# Mutating a nanobody against the terminase small subunit

A histidine sits on a helical face of the terminase small subunit, among tyrosines, leucines and charged side chains. Its ring can form hydrogen bonds or lie flat against a neighbour, so a binder has more than one way to meet it. Our binder is a 112-residue nanobody, mutated here at one or two positions at a time. Every structure and every verdict on binding below comes from computation, not experiment.

The target sequence, possibly one domain of the full protein: MEKPINDAVEYLYTHGRKYAEAKSHRVYLEEYRKSQKSMLMKAAMADGRAKTVAAAEIEAYSDPTYLELLKALETAVEREEGFRWGLISAQAKIEVWRSQEASNRTMDRAVM

The starting nanobody: EVQLVESGGGLVQAGGSLRLSCVASGITVSTALLAWYRQPPGNERDWVATIRDDFIHYADSVKGRFTVSRDNAKNTLYLQMNSLEPEDTATYYCWDEVRKIWGQGTLVTVSS

Computed backbone of the complex, before any changes:
């Protein structure tokens, strides 16, 4: 049992920063998407393709450049969630081990 | 069709510098959403930086030491790595965030 618990503790030690950086990357892409949408809206109004904010928004959401960011966000979210659930799983393994150790010590005392 | 080819890796002493190159074909570096990742020995790939247009975002672990740039005439993405530490030892990959395409990687080893 000690090897799986040591692996779980090592995972927590090494993956906290990985999760933080994956989250930073995903948050950046979400904020950049907002900037890209604004740039596309301005372009649509400047080009005369849209005369209202509502029409410009429709132009921006359908633009291939905007859709490319959705593809990048898909991967970034998946990566972030992978690390997040990895950390949750490692913590759960430690809690199972703690419960097992408490039970084993109770049984040891009962045999005495 | 789309290919990313990294080069410039090697052995360097701590405190040293290297510049990595990623030559692209089948896409235009000046408009692509590209990233650098690195994979330490025996570990998962870690995000390093992402660039699109004039916007660059860095992982905290490399901010201030690494700089991303492009040469549009050569269709090439660069990673200038300064103040290298042993913890920077990894295989470095160029990544197209939209098309989900990796390069083959280039190994950087930082000795203490």
């Amino acid at each position: 049992m000690e090897k799986p618990i040591n692996d779980a503790v090592e995972y927590l030690y090494t993956h906290g920063r990985k999760y933080a950086e994956a989250k930073s990357h995903r948050v950046y892409l979400e904020e950049y998407r907002k900037s890209q949408k604004s740039m596309l809206m301005k372009a649509a109004m400047a080009d005369g393709r849209a005369k209202t904010v509502a029409a410009a928004e429709i132009e921006a959401y359908s633009d291939p450049t905007y859709l490319e960011l959705l593809k990048a966000l898909e991967t970034a979210v998946e990566r972030e969630e992978g690390f997040r659930w990895g950390l949750i799983s490692a913590q759960a393994k430690i809690e199972v081990w703690r419960s097992q150790e408490a039970s084993n010590r109770t049984m040891d005392r009962a045999v005495m | 069709e789309v290919q990313l080819v990294e080069s410039g890796g090697g052995l360097v002493q701590a405190g040293g510098s290297l510049r990595l190159s990623c030559v692209a074909s089948g896409i235009t570096v000046s408009t692509a959403l590209l990233a650098w990742y690195r994979q330490p020995p025996g570990n998962e790939r870690d995000w390093v930086a992402t660039i699109r247009d004039d916007f660059i975002h860095y992982a905290d672990s490399v901010k201030g030491r690494f700089t991303v740039s492009r040469d549009n005439a050569k269709n090439t993405l660069y990673l200038q790595m300064n103040s290298l530490e042993p913890e920077d030892t990894a295989t470095y990959y160029c990544w197209d965030e939209v098309r989900k395409i990796w390069g083959q990687g280039t190994l950087v080893t930082v000795s203490s």

Residues are numbered sequentially along each chain, without an antibody numbering scheme. The histidine is the target's H25, and it starts out hydrogen-bonded to the nanobody's T50 and E97. The nanobody's CDR2 loop covers the target's Y28 and Y32, CDR3 reaches the stretch from E68 to T75, and framework residues meet H15, K18, E21 and R79.

Each mutant is built from the running best and compared with it, beginning with the starting nanobody.

## D53I and V98L

With D53I in CDR2 and V98L in CDR3, the nanobody is a far poorer predicted binder. Originally, its D53 hydrogen-bonds to the target's Y32, and its V98 rests against the target's E68. Isoleucine cannot make that side-chain bond, and leucine needs more room than valine. The mutant cannot be placed on the target with confidence, so there are no new contacts to read, and either mutation could be responsible.

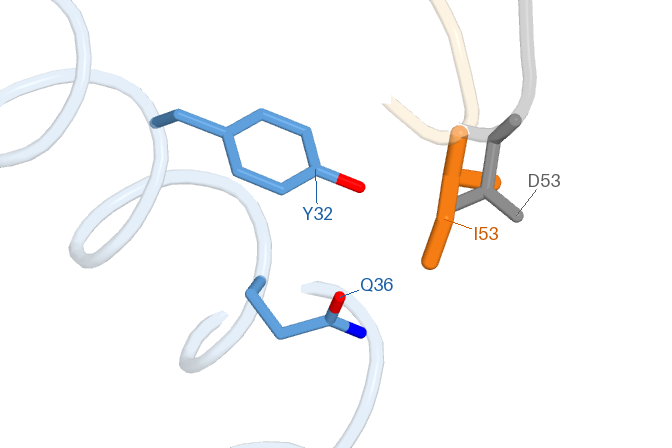
D53I, laid onto the earlier design's pose near the target's Y32 and Q36, with the old side chain gray, the new one orange and target residues blue. The close-ups each come from a single predicted structure, whose polar contacts are dashed; the discussion ignores those that don't recur across predictions.

## V98L

V98L alone also makes a far poorer predicted binder, again without a dependable binding position. This mutation is therefore enough to do the damage, and the previous mutant says little about D53I. Leucine is only one carbon larger than valine, but it branches farther from the backbone. The space beside the target's E68 may not accommodate that reach.

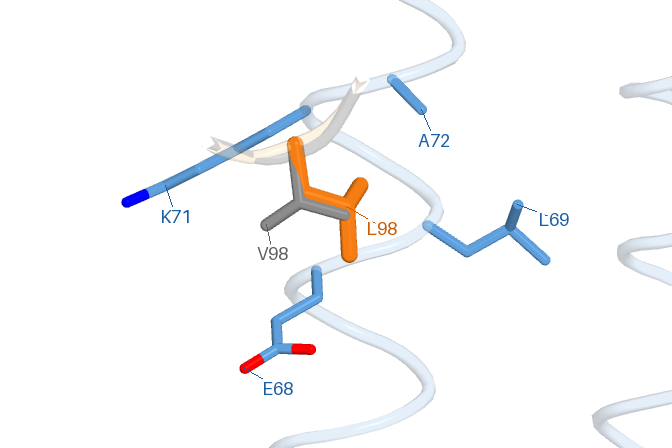
V98L beside the target's E68, L69, K71 and A72.

## E97T

The CDR3 mutant E97T is a much poorer predicted binder. The nanobody's glutamate hydrogen-bonds to the target's H25. Threonine can form hydrogen bonds too, but it is shorter and uncharged, and plausibly cannot reach the ring from the same backbone position. No reliable complex emerges to check this against.

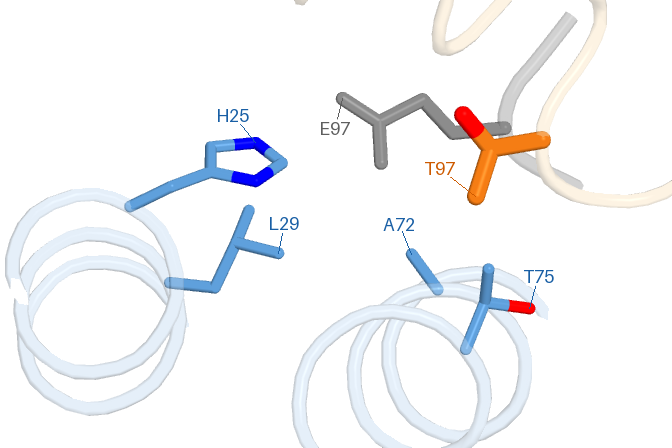
E97T with the target's H25, L29, A72 and T75.

## R52F and F55Y

Two CDR2 mutations, R52F and F55Y, together give a far poorer predicted binder. Both original residues lean on the target's Y32, and R52 also forms a salt bridge with the target's E68. Phenylalanine at 52 replaces that flexible, charged chain with a rigid ring, while tyrosine at 55 adds only a hydroxyl. The first is the bigger chemical change, but the mutant's placement is too uncertain to assign blame.

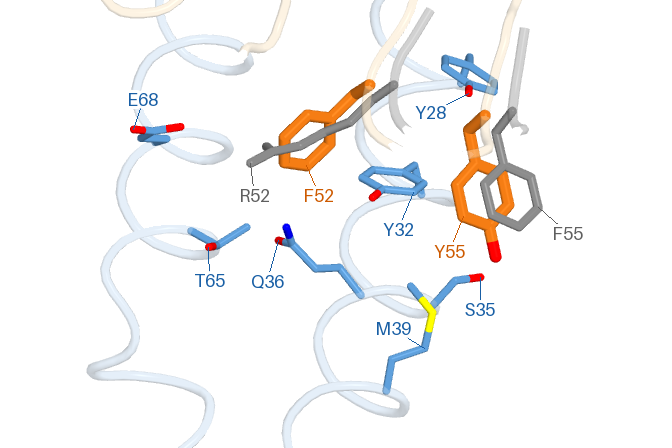
R52F and F55Y among target residues including Y28, Y32, Q36 and E68.

## H57N and W95Y

Combining H57N in CDR2 with W95Y in CDR3 yields a much poorer predicted binder. In the running best, H57 hydrogen-bonds to the target's S24 and lies against its Y28, whereas W95 only grazes the target's T75. Asparagine stays polar but gives up the ring, and tyrosine shrinks a large aromatic that may help support CDR3. With no trustworthy model of the complex, the two effects cannot be separated.

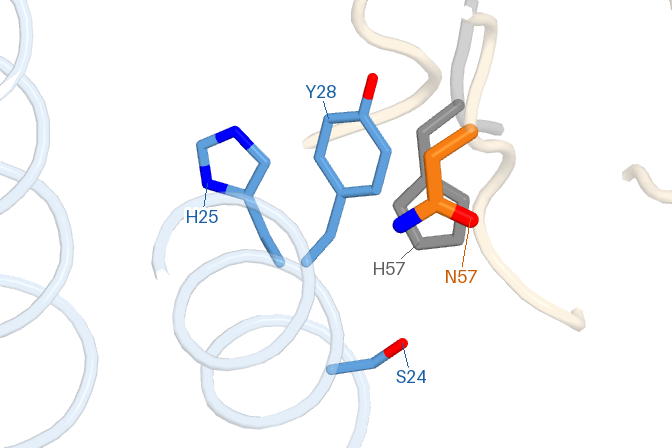
H57N next to the target's S24, H25 and Y28.

## E97I and V98L

A far poorer predicted binder results from pairing E97I with V98L in CDR3. Isoleucine removes the group that hydrogen-bonds to the target's H25, and leucine again adds bulk beside the target's E68. The binding position is unresolved. Since V98L does this by itself, we learn only that E97I fails to rescue it.

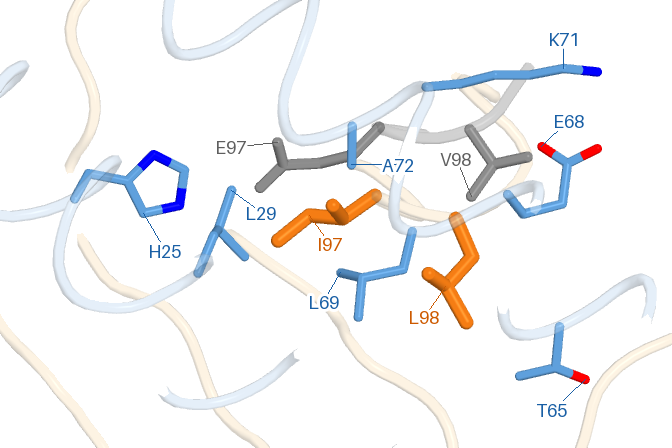
E97I and V98L facing target residues including H25, L29, E68, K71 and A72.

## V98I

V98I is a poorer predicted binder, though the drop is smaller than with leucine. Isoleucine touches the target's E68 just as valine does, so the contacts don't explain the loss. One reading is that keeping valine's branch near the backbone preserves the fit in part, while the extra carbon is still unwelcome.

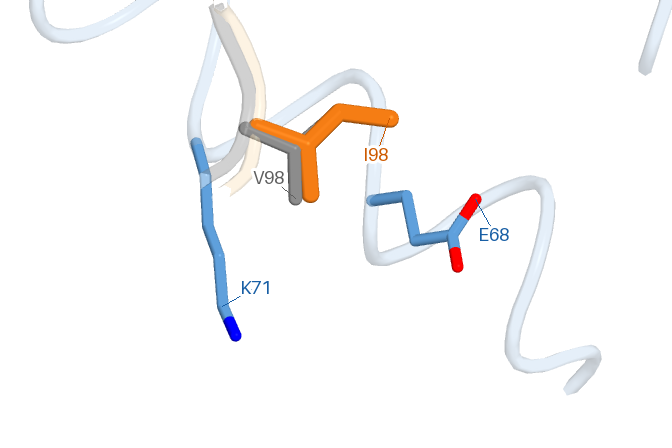
V98I alongside the target's E68 and K71.

## E97R

Reversing a CDR3 charge with E97R leaves the nanobody a far poorer predicted binder, with no credible placement on the target. Arginine is long enough to reach the target's H25, but it is bulkier than glutamate and donates hydrogen bonds where glutamate accepts them. Together with E97T, this suggests that the position needs both glutamate's reach and its acidic tip.

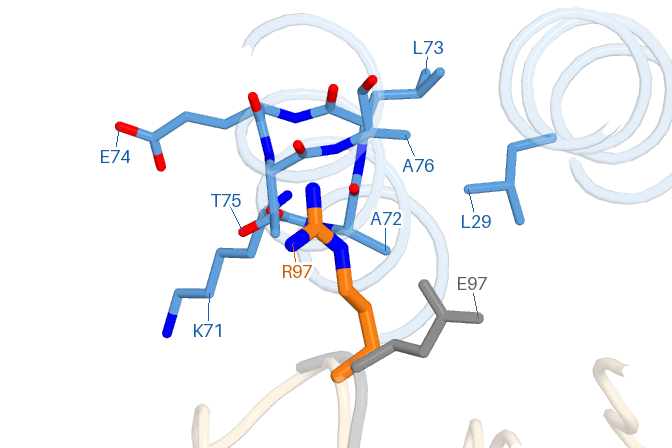
E97R laid onto the earlier design's pose, near target residues including L29, K71, A72 and T75.

## A59R

The nanobody becomes a much poorer predicted binder with A59R in CDR2. Its alanine sits against the target's E21, so an arginine might seem well placed for a salt bridge. Yet the mutant finds no convincing way to dock. A spot that suits a methyl group may simply be too tight for a long side chain, whatever its charge.

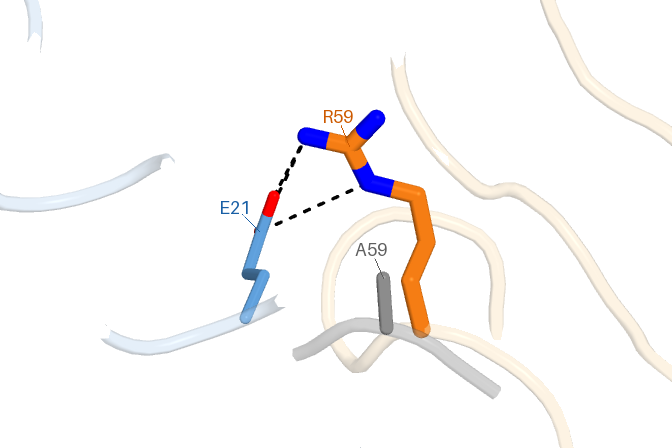
A59R beside the target's E21.

## L33Y and T50Y

L33Y in CDR1 and T50Y in CDR2 make a better predicted binder, and the pair is carried forward as the running best. Leucine at 33 touches only the target's L29. Tyrosine keeps that contact, extends to E68, L69 and A72, and hydrogen-bonds to Q36, so its ring finds a largely nonpolar surface and its hydroxyl a polar partner. At 50, threonine's hydrogen bond to the target's H25 gives way to a ring that lies against H25 and hydrogen-bonds to the target's R79.

The whole nanobody also repositions. Its R45 and D46 let go of the target's R79, and its Y37 switches from resting against R79 to hydrogen-bonding with it. Its E44 gains a salt bridge to the target's K18, and its R52 meets the target's Y28. The broader coverage probably helps, but neither tyrosine can take sole credit.

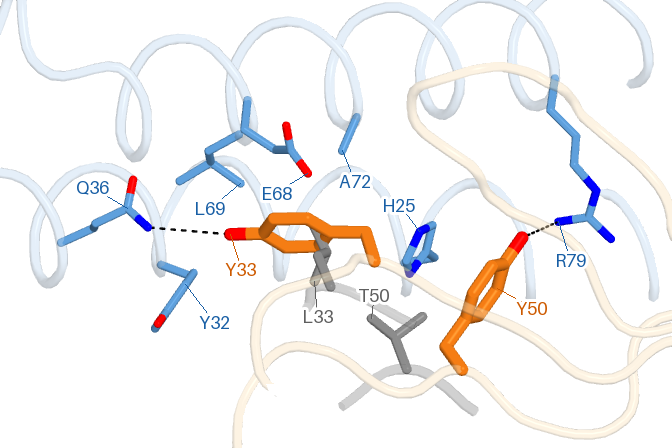
L33Y and T50Y with the target's H25, Y32, Q36, E68, L69, A72 and R79.

## Y50H and V98P

Adding Y50H in CDR2 and V98P in CDR3 produces a better predicted binder, which becomes the running best. Histidine at 50 keeps a ring against the target's H25 and trades the hydrogen bond to the target's R79 for one to E21. Proline at 98 touches the target's E68, K71 and A72, just as valine does in the preceding design. It is compact and restricts the backbone, so it may steady the loop without the bulk of leucine or isoleucine.

The gain comes despite new like-charge approaches, of the nanobody's D96 to the target's E68 and of its R99 to the target's K71. Which mutation contributes more is unknown.

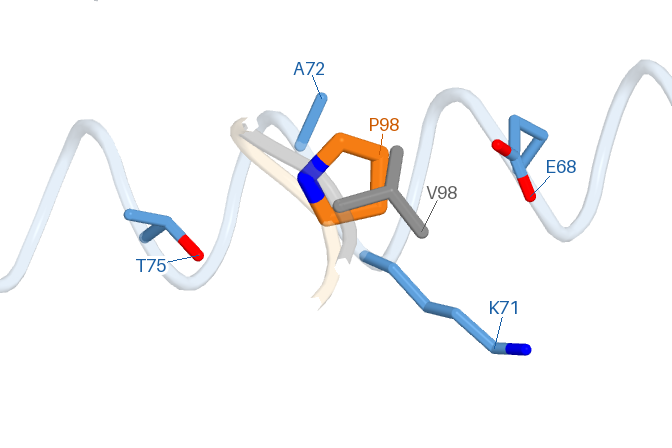
V98P near the target's E68, K71, A72 and T75.

## Y33N

Y33N, in CDR1, is a far poorer predicted binder. In the running best, this tyrosine spans the target's L29, Y32, E68, L69 and A72, but asparagine reaches only A72. Elsewhere, the nanobody's H50 loses its bond to the target's E21, and new contacts with the target's Y32 and R79 do not compensate. This single mutation is good evidence that position 33 needs a large side chain to cover the patch.

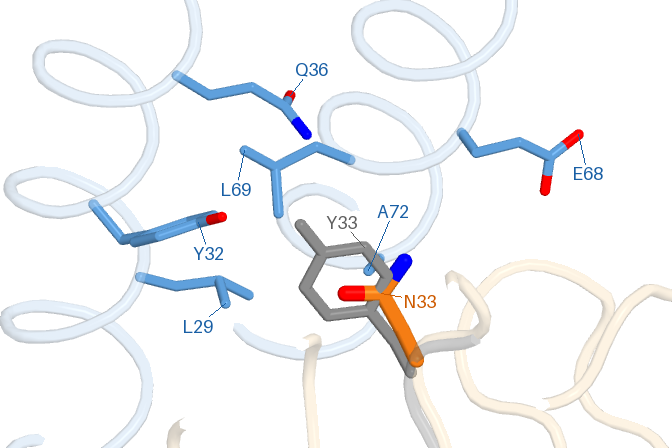
Y33N with the target's L29, Y32, Q36, E68, L69 and A72.

## R52L and R99H

Putting R52L in CDR2 and R99H in CDR3 gives a much poorer predicted binder. By now the nanobody's R52 lies along the target's H25, Y28 and L29, while its R99 forms a salt bridge with the target's E68 and sits near the like-charged K71. Leucine makes position 52 wholly nonpolar. Histidine, shorter and mostly neutral, could ease the repulsion at 99 but would probably give up the salt bridge. No well-defined complex is found, and either mutation could be the cause.

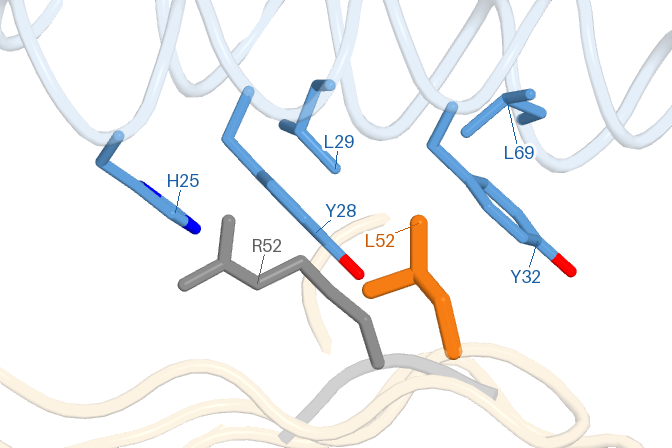
R52L among the target's H25, Y28, L29, Y32 and L69.

## R52N

With R52N in CDR2, the nanobody is a better predicted binder, and this mutant takes over as the running best. Asparagine gives up arginine's contacts with the target's H25, Y28 and L29 and merely brushes Y32. Other nanobody residues gain: F55 meets the target's Y32, H57 its Y28, and Y37 its R79, although H50 loses the hydrogen bond to E21.

A small polar residue here may let neighbouring rings settle onto the target. That would fit the losses with nonpolar phenylalanine and leucine, though each came with a second mutation.

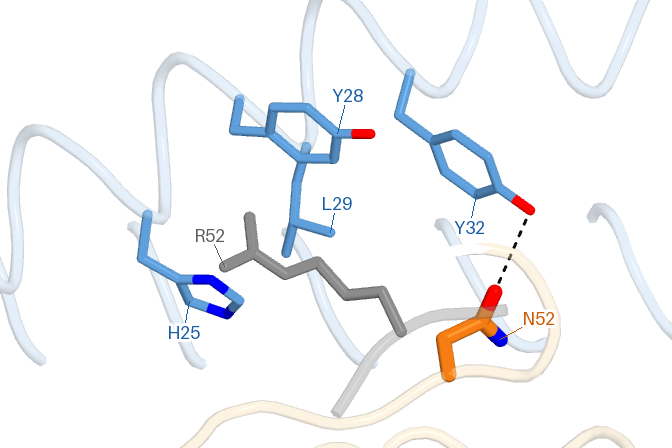
R52N near the target's H25, Y28, L29 and Y32.

## E97P

E97P in CDR3 makes for a far poorer predicted binder. The nanobody's glutamate now hydrogen-bonds to the target's H25, lies against H25, A72 and T75, and bonds to T75 through its backbone. Proline has no acidic tip and no backbone NH, and it would sit directly before another proline. The mutant's position on the target is uncertain, but lost bonds and a distorted loop are both plausible causes.

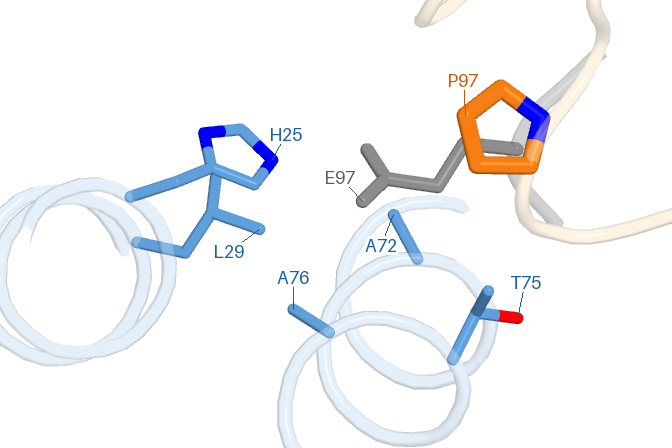
E97P laid onto the earlier design's pose, with the target's H25, L29, A72, T75 and A76.

## F55Y

F55Y in CDR2 is neither a better nor a poorer predicted binder to any clear degree, so the running best keeps phenylalanine. That ring touches the target's Y28 and Y32. Tyrosine retains only Y28, its hydroxyl gains no bond, and the nanobody's H57 loses contact with Y28. This tolerance hints that R52F drove the earlier loss with R52F and F55Y, although the surrounding design has since changed.

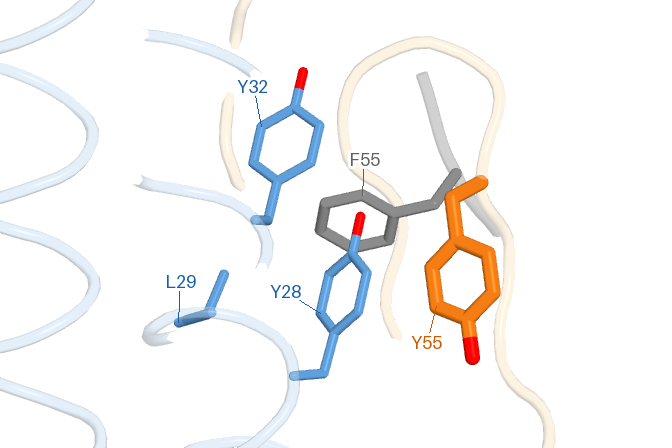
F55Y beside the target's Y28, L29 and Y32.

## The resulting design

The overall best is the R52N mutant, which differs from the start by L33Y, T50H, R52N and V98P. It is a far better predicted binder than the starting nanobody, and its interface is modelled with confidence.

Its sequence: EVQLVESGGGLVQAGGSLRLSCVASGITVSTAYLAWYRQPPGNERDWVAHINDDFIHYADSVKGRFTVSRDNAKNTLYLQMNSLEPEDTATYYCWDEPRKIWGQGTLVTVSS

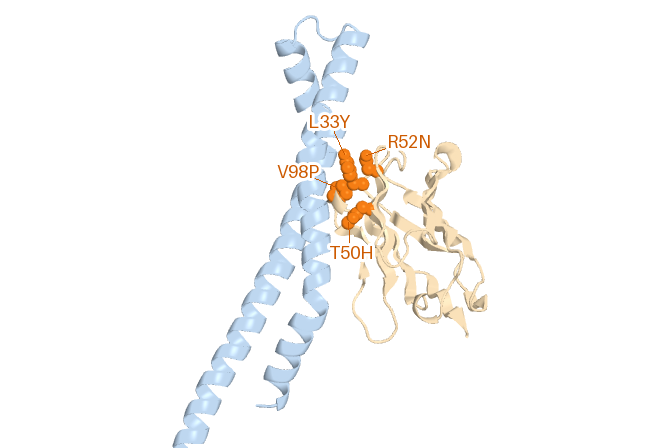
The whole final complex, with the target pale blue, the nanobody pale orange and side chains that differ from the start as orange spheres.

## What this target wants from a binder

The predictions favor a large aromatic at nanobody position 33, where tyrosine covers the target's L29, E68, L69 and A72 and hydrogen-bonds to Q36. At the target's H25 they favor glutamate from position 97, since every replacement tried belongs to a far poorer predicted binder. A ring at 50 also suits H25, though it was only tested alongside other mutations.

Around these anchors, the favored residues are small: asparagine at 52, alanine at 59, and a compact side chain at 98, where the best design has proline. Rings at 55 and 57 cover the target's Y28, with 55 also reaching Y32 and tolerating either phenylalanine or tyrosine.

Charged residues complete the modelled interface. The nanobody's E44 and D46 pair with the target's K18, its R99 with E68 and its K100 with E78, although none of these was mutated alone.

The predictions argue against shrinking position 33 to asparagine, replacing E97, enlarging 98, or putting arginine at 59 just because a target acid is near. More tentatively, they disfavor nonpolar side chains at 52.